Biochemist: The target is a stress-response A/B barrel domain-containing protein.

Its sequence: MLKHIVWWTLKDEAEGATGAENGRKMLEMLRGLEGRIPSLRSIDVSMEFLGSTTEPCQIILLSTHDDAEGLKAYAEHPEHMKCVEFIKKIVASRKAIDFIV

The starting nanobody, numbered sequentially along the chain: QVQLVESVGGLVQPGDSLRLSCAASGPSFGAYAFAWFRQVPGKEREFVSHIDWLDKTYYADSVEGRFTISRDSAKRTVYLQMNTLAPEDTAAYYCAAILFGSYDYSNPDKYASWGQGTLVTVSS

This is the structural model for those sequences.
């Protein structure tokens, strides 16, 4: 099983909206992928962070896939690419960790 | 998956400029980071430049200030503008791609897709 963890920071303002507004839209879009992409086994997305968080982060995603091929199929899926096109306009940074358990 | 094809390189004089392009076919161009590497026969591939999926750019010290990586999403093409070329820039140039990017972007082993390479010769 492959776990995919991604966290983002947001532009203060983009697409005629604040970072907070854009983040909520991004959250809803990413959560909406559940059940729509065969290789996406599970997905959790949050904008709620504890004070113990050490990294700059405004949105985090955790997804599970069978393997690297499954992750690639998810990343290239048309529904995911709709999210990517919006995310590119509103995010300031992206970091990711992909690991096998 | 992405398929990559570099433009024809060339033979140029020291001080000249040359622009390489890399056509990227396949879905999901916007989700990819791209890089240029170069290789002299008998040596390991050398990192040249990287552009991540958010258009942040990185350069090897040996080319910074002279080379510029860019991309055009409408044309699905990555470019390497090479200015002030010197004989030491003579190499086969390869474009490469990875989904989103890697913190270890100068390591050729991180890239999943590669072009066939194109020769750039700077006469001495």
């Amino acid at each position: 099983m492959l776990k995919h963890i991604v966290w983002w920071t947001l532009k203060d303002e983009a697409e005629g909206a604040t970072g907070a507004e854009n983040g909520r839209k991004m959250l809803e879009m990413l959560r909406g992928l559940e059940g729509r992409i065969p290789s996406l086994r599970s997905i959790d997305v949050s904008m709620e962070f504890l004070g113990s968080t050490t990294e700059p982060c405004q949105i985090i995603l955790l997804s599970t896939h069978d393997d690297a091929e499954g992750l690639k199929a998810y990343a290239e899926h048309p529904e995911h690419m709709k999210c990517v096109e919006f995310i590119k306009k509103i995010v300031a940074s992206r970091k990711a960790i992909d690991f096998i358990v | 998956q992405v398929q990559l094809v570099e433009s024809v390189g060339g033979l140029v004089q020291p001080g000249d400029s040359l622009r390489l392009s890399c056509a990227a076919s396949g879905p999901s161009f916007g989700a990819y980071a791209f890089a240029w590497f170069r290789q002299v026969p008998g040596k390991e591939r050398e990192f040249v430049s990287h552009i991540d999926w958010l258009d942040k750019t990185y350069y090897a010290d040996s080319v910074e200030g002279r080379f510029t990586i860019s991309r055009d999403s409408a044309k699905r093409t990555v470019y390497l503008q090479m200015n002030t070329l010197a004989p030491e820039d003579t190499a086969a140039y390869y474009c490469a791609a990875i989904l989103f990017g890697s913190y270890d972007y100068s390591n050729p082993d991180k890239y999943a897709s590669w072009g066939q390479g194109t020769l750039v010769t700077v006469s001495s």

Structural biologist: All structures and outcomes here are computed predictions, untested by experiment.

Biochemist: Claim: changing the binder's aspartate 109 to glutamate makes it bind better. Agree or disagree?

Structural biologist: Disagree; predicted binding is about equal. Neither side chain at this CDR3 position keeps any contact with the target, and the charge is unchanged. The starting design remains the incumbent, our best so far.

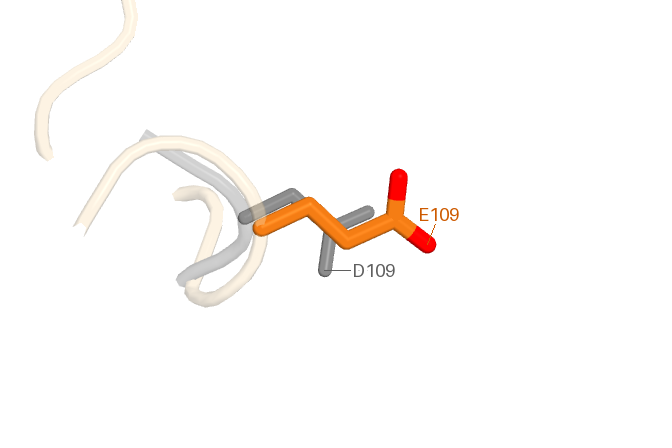
Aspartate 109 to glutamate, with the old side chain gray and the new one orange; target residues, blue in close-ups, are too distant to appear. Only one of the repeated predictions is pictured each time, with dashes for its possible hydrogen bonds; the text follows the consensus of the predictions, so the two can differ.

Biochemist: After serine 28 to arginine, how well does the nanobody bind?

Structural biologist: Far less well, the predictions say. In CDR1, Ser28 hydrogen-bonds to the backbone of target Glu76 and lies against that residue and Met81. The variant has no reliable placement, perhaps because arginine is too long for the space.

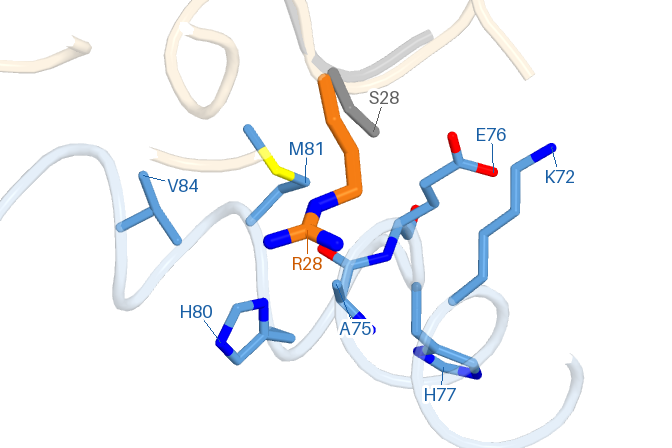
Serine 28 to arginine, overlaid on the earlier pose near target Glu76 and Met81.

Biochemist: Categorise phenylalanine 100 to glutamine: affinity-enhancing, affinity-reducing or affinity-neutral.

Structural biologist: Strongly affinity-reducing, as modelled. The CDR3 ring rests against target His80, Val84 and Arg94. With polar glutamine, no convincing complex emerges, suggesting that this patch needs the ring's broad nonpolar face.

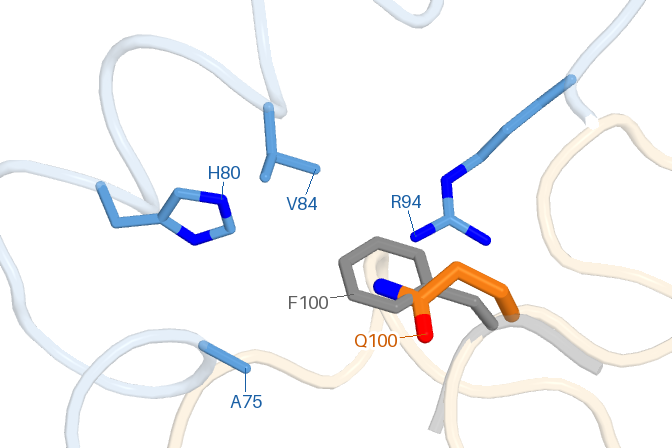
Phenylalanine 100 to glutamine, overlaid on the earlier pose near target His80, Val84 and Arg94.

Biochemist: Tighter or looser binding after serine 28 to lysine plus tyrosine 32 to histidine?

Structural biologist: Much looser, by prediction. Both original CDR1 residues hydrogen-bond to target Glu76, whereas the variant cannot be placed with confidence. Lysine might seem a natural partner for glutamate, but the pair may spoil the bonding geometry. Either substitution could be responsible.

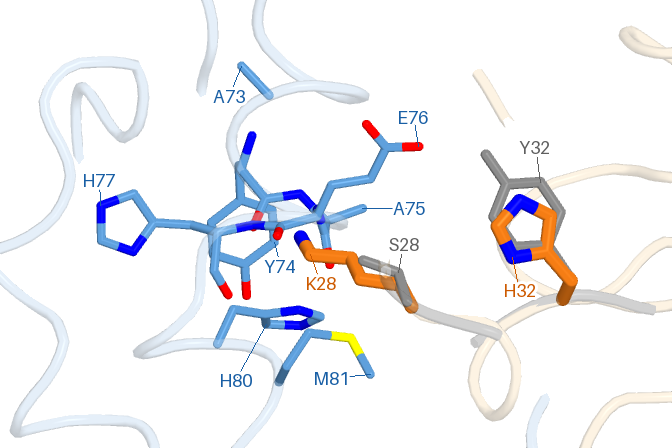
Serine 28 to lysine and tyrosine 32 to histidine, overlaid on the earlier pose near target Glu76 and Met81.

Biochemist: Is complex formation favoured or disfavoured by isoleucine 98 to aspartate?

Structural biologist: Favoured in the predictions, so this becomes the incumbent. Neither residue at this CDR3 position steadily touches the target. Elsewhere, binder Trp53 trades target Ile87 for Val91, while binder Gln1 and Tyr32 lose their hydrogen bonds to target Glu76. These shifts do not explain the gain.

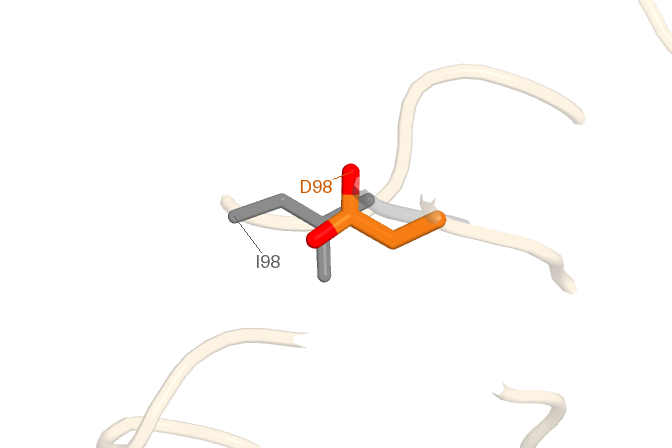
Isoleucine 98 to aspartate, with no target residue near enough to draw.

Biochemist: Is the binder, now carrying Asp98, improved by leucine 99 to proline?

Structural biologist: It appears not; predicted binding worsens sharply. Leu99 in CDR3 leans on Ala75 in a target helix, and the variant finds no dependable pose. Proline shortens the side chain's reach and restricts the backbone, which may distort the loop.

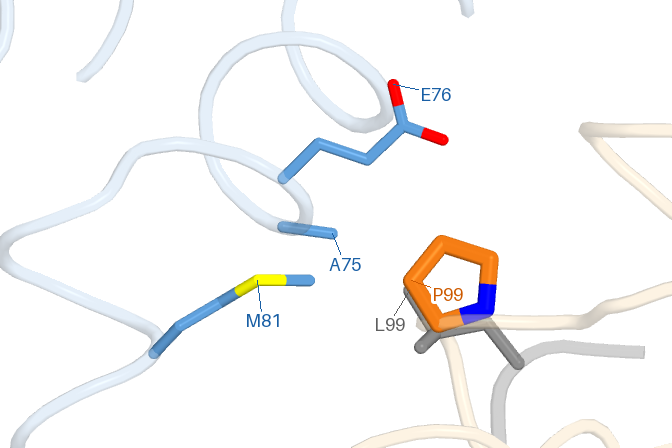
Leucine 99 to proline, with target Ala75, Glu76 and Met81.

Biochemist: Claim: the variant with leucine 54 to tyrosine and leucine 99 to phenylalanine beats the incumbent. Agree or disagree?

Structural biologist: Disagree; it is expected to bind far worse. Leu54 in CDR2 meets target Val91, and binder Leu99 meets target Ala75. With both replaced, the complex is unresolved. Rigid rings may fit poorly, though neither can be blamed individually.

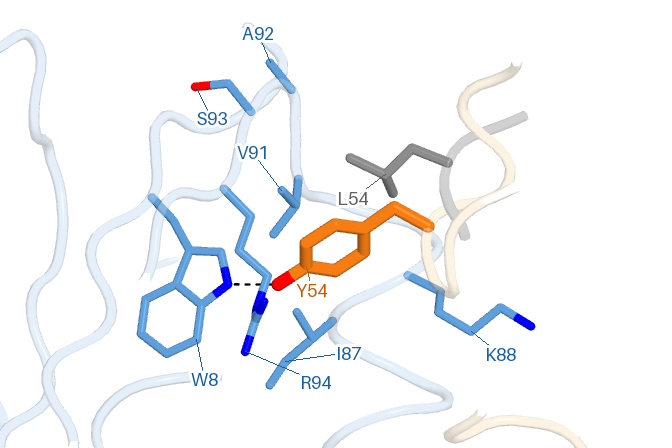
Leucine 54 to tyrosine, with target Val91, Ser93 and Arg94.

Biochemist: After glycine 30 to tyrosine and alanine 31 to proline, how well does it bind?

Structural biologist: Much less well, as computed. In CDR1, the Gly30 backbone hydrogen-bonds to target Lys88, while Ala31 grazes target Met81 and Val84. No trustworthy pose remains; added bulk, a stiffer backbone or both could be the cause.

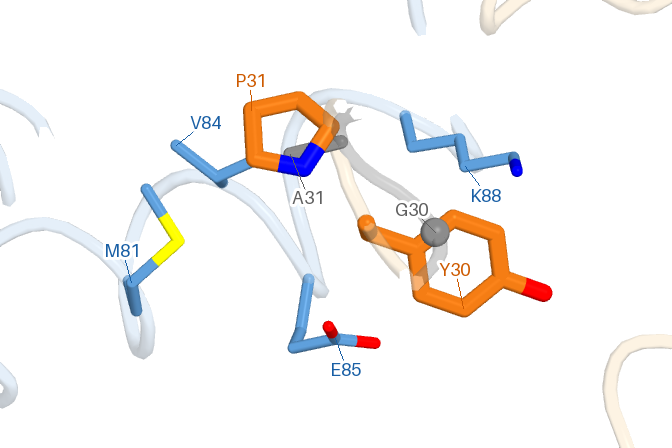
Glycine 30 to tyrosine and alanine 31 to proline, overlaid on the earlier pose near target Met81, Val84 and Lys88.

Biochemist: How would you categorise tryptophan 53 to phenylalanine together with leucine 99 to arginine?

Structural biologist: Predicted to be severely affinity-reducing. Trp53 in CDR2 lies against target Lys88, Val91 and Arg94, its backbone hydrogen-bonding to Lys88. Binder Leu99 covers target Ala75. The variant's placement is uncertain. Arginine may be unwelcome beside that nonpolar residue and nearby target Lys72, but its effect is not isolated.

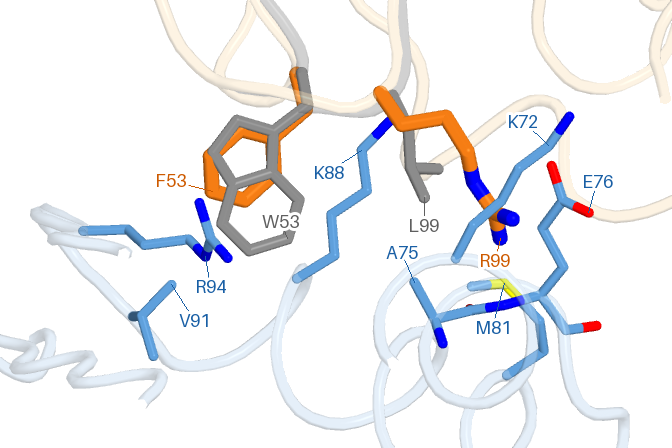
Tryptophan 53 to phenylalanine and leucine 99 to arginine, overlaid on the earlier pose near target Lys72, Ala75, Lys88 and Arg94.

Biochemist: Tighter or looser after leucine 54 to alanine with leucine 99 to phenylalanine?

Structural biologist: Far looser in the model. The leucines touch target Val91 and Ala75 respectively, and no credible complex forms with these replacements. Both variants containing Phe99 fare badly, but both also lose Leu54, so the cause stays ambiguous.

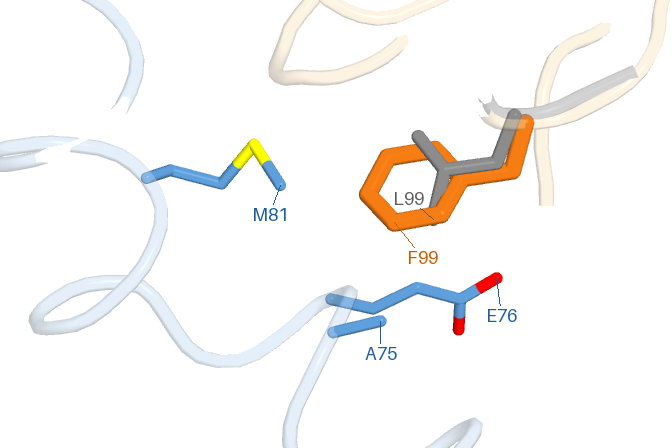
Leucine 99 to phenylalanine, overlaid on the earlier pose near target Ala75, Glu76 and Met81.

Biochemist: Does alanine 31 to valine favour or disfavour complex formation?

Structural biologist: Neither; the prediction hardly moves. Valine settles against target Met81 and Val84, which alanine only brushes. Binder Ser28 and Tyr32 engage target Glu76, and Leu99 reaches target Lys72. However, binder Trp53 leaves target Val91, and Phe100 leaves target His80 and Val84. The gains and losses may cancel, and the incumbent keeps alanine.

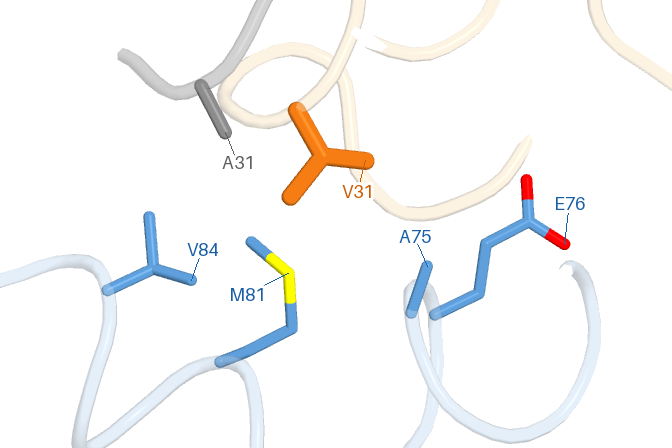
Alanine 31 to valine, with target Met81 and Val84.

Biochemist: Is the binder improved by phenylalanine 100 to isoleucine?

Structural biologist: It appears not; computed binding is far worse. Phenylalanine contacts target His80, Val84 and Arg94, while isoleucine, like glutamine, yields no well-defined complex. Being hydrophobic seems insufficient here, so the ring's size or flatness probably matters.

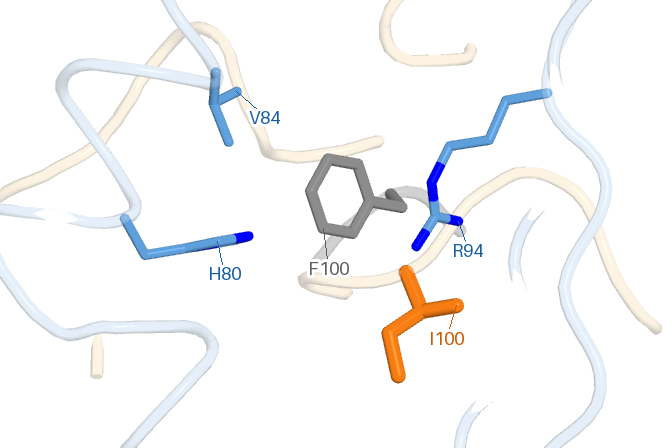
Phenylalanine 100 to isoleucine, overlaid on the earlier pose near target His80, Val84 and Arg94.

Biochemist: Claim: the leucine 54 to valine variant binds better than the incumbent. Agree or disagree?

Structural biologist: Disagree; it is predicted to bind much worse. Leucine reaches target Val91, whereas the shorter, beta-branched valine leaves the pose in doubt. Reach seems important, and losing Leu54 might alone account for the earlier paired results at this position.

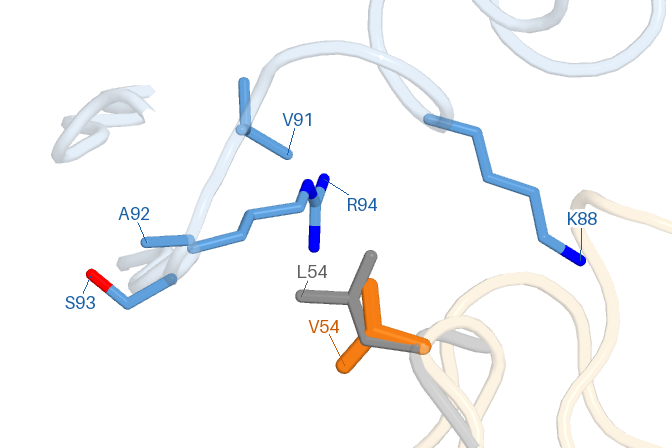
Leucine 54 to valine, overlaid on the earlier pose near target Val91, Ser93 and Arg94.

Biochemist: After tryptophan 53 to leucine, how well does it bind?

Structural biologist: Probably better, according to the model, and Leu53 joins Asp98 in the incumbent. Of tryptophan's target partners, Lys88, Val91 and Arg94, leucine keeps only Arg94. Binder Phe100 also leaves target Val84 and Arg94. In exchange, binder Ser28 touches target Glu76, Tyr32 hydrogen-bonds to it, and Leu99 meets target Lys72. The smaller residue may let the nanobody sit better against that helix.

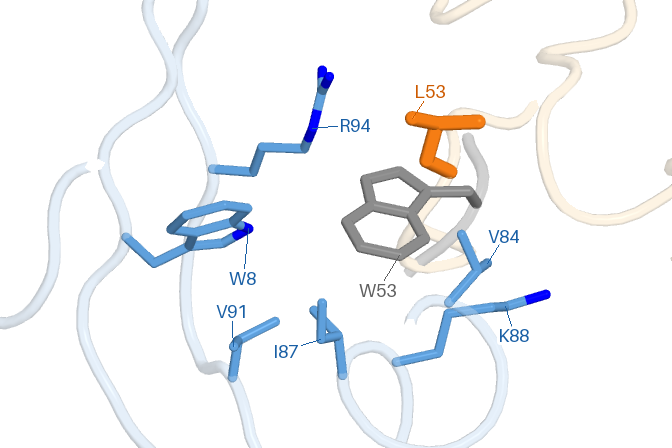
Tryptophan 53 to leucine, with target Lys88, Val91 and Arg94.

Biochemist: Categorise glycine 30 to aspartate plus alanine 31 to valine: enhancing, reducing or neutral?

Structural biologist: Strongly affinity-enhancing in the predictions, and both are carried forward. Gly30 only skims target Met81, Val84 and Lys88, but Asp30 lies against Lys88 and forms a salt bridge with it, despite the like charge of target Glu85 nearby. Val31 keeps alanine's contact with target Met81 and adds Val84.

Elsewhere, binder Tyr32 rests against target Glu76, Phe100 leaves target His80, and framework Arg71 no longer sits near the positive target Lys88. Valine alone is neutral in the earlier Trp53 background, which hints at the salt bridge, but no variant isolates aspartate, so the credit belongs to the pair.

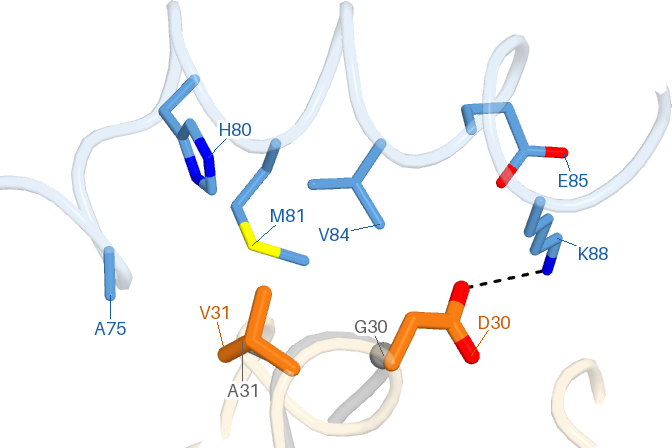
Glycine 30 to aspartate and alanine 31 to valine, with target Met81, Val84, Glu85 and Lys88.

Biochemist: Tighter or looser after tyrosine 32 to arginine?

Structural biologist: Much looser, as modelled. Tyr32 offers target Glu76 both a hydrogen bond and a ring to rest against. Arginine gives no reliable pose, suggesting that opposite charge cannot replace that fit.

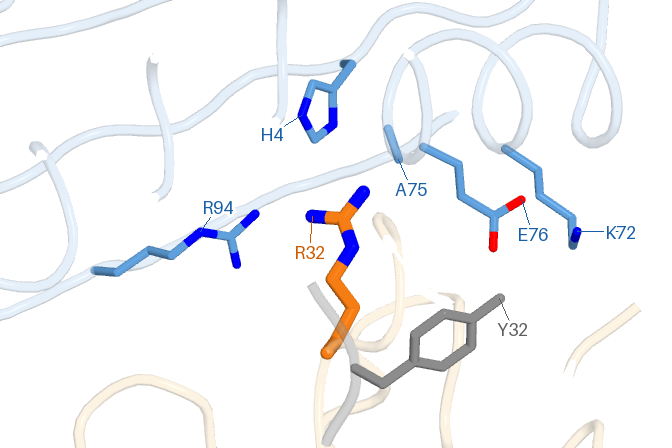
Tyrosine 32 to arginine, overlaid on the earlier pose near target Lys72, Ala75 and Glu76.

Biochemist: Is complex formation favoured or disfavoured by leucine 54 to methionine?

Structural biologist: Neither; predicted binding is about the same, so leucine stays. It now spans target Val91, Ser93 and Arg94, and methionine keeps these while adding Ala92. A flexible nonpolar chain with enough reach seems to suffice.

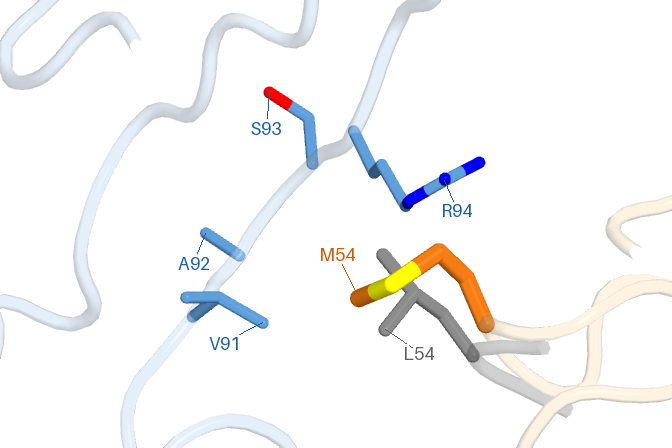
Leucine 54 to methionine, with target Val91, Ala92, Ser93 and Arg94.

Biochemist: Is the binder improved by leucine 53 to serine?

Structural biologist: It appears not; modelled binding worsens. Leucine presses against target Arg94, which serine scarcely reaches. Binder Phe100 regains contact with that arginine, apparently without compensating. Position 53 seems to need some nonpolar bulk, although leucine does better than tryptophan.

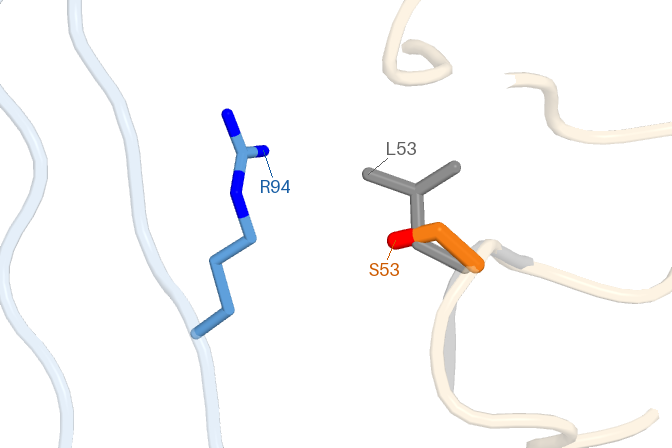
Leucine 53 to serine, with target Arg94.

Biochemist: Claim: the leucine 99 to histidine variant outdoes the incumbent. Agree or disagree?

Structural biologist: Disagree; expected binding is far worse. Both side chains touch target Lys72 and Ala75, so those contacts alone do not explain it. Binder Val31 trades target Val84 for Ala75, Tyr32 loses its packing against target Glu76, and Arg71 again approaches target Lys88. On the other hand, binder Asp30 moves away from target Glu85, and Phe100 regains target His80. The more polar ring may shift the whole interface unfavourably.

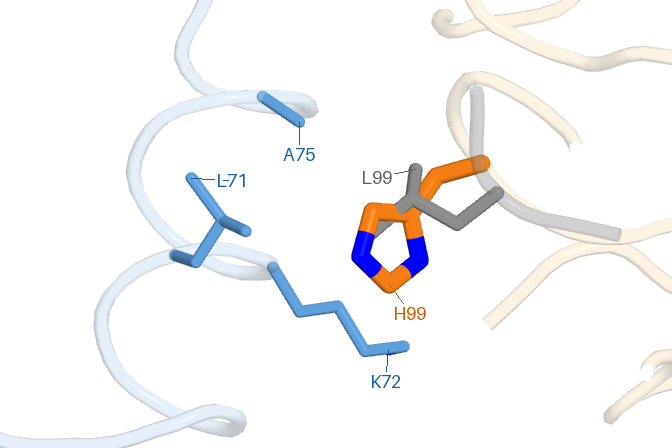
Leucine 99 to histidine, with target Leu71, Lys72 and Ala75.

Biochemist: Which design is best overall?

Structural biologist: The one combining glycine 30 to aspartate, alanine 31 to valine, tryptophan 53 to leucine and isoleucine 98 to aspartate. It is predicted to bind far better than the starting design, with a confidently modelled interface.

Its sequence: QVQLVESVGGLVQPGDSLRLSCAASGPSFDVYAFAWFRQVPGKEREFVSHIDLLDKTYYADSVEGRFTISRDSAKRTVYLQMNTLAPEDTAAYYCAADLFGSYDYSNPDKYASWGQGTLVTVSS

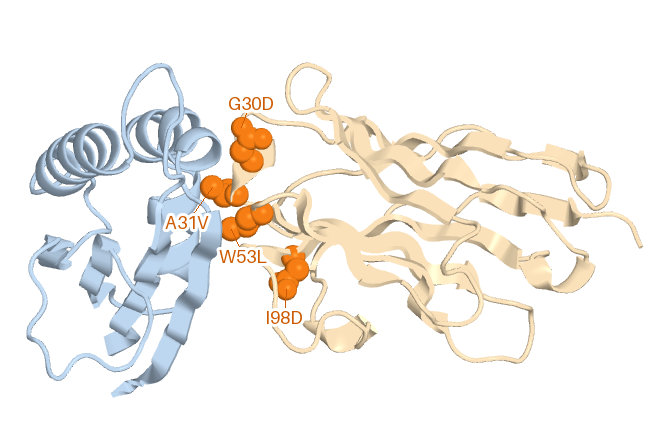
The whole final complex, with the target pale blue, the binder pale orange and side chains that differ from the start as orange spheres.

Biochemist: What does this target want from a binder?

Structural biologist: The predictions favour a CDR1 matched to the target's helices. Binder Ser28 and Tyr32 hydrogen-bond to target Glu76, an acidic Asp30 pairs with target Lys88, and a compact, nonpolar Val31 covers target Met81 and Val84.

In CDR2, they favour medium-sized nonpolar side chains: Leu53 against target Arg94, and leucine or methionine at 54 along target Val91, Ser93 and Arg94. In CDR3, they favour Leu99 against target Lys72 and Ala75, and the aromatic Phe100, which ends up against target His4, Leu71 and Ala75. Aspartate is preferred to isoleucine at 98, despite making no steady contact.

They argue against arginine at 28 or 32, even with a target glutamate nearby, and against serine at 53, valine at 54, proline or histidine at 99, and losing the ring at 100.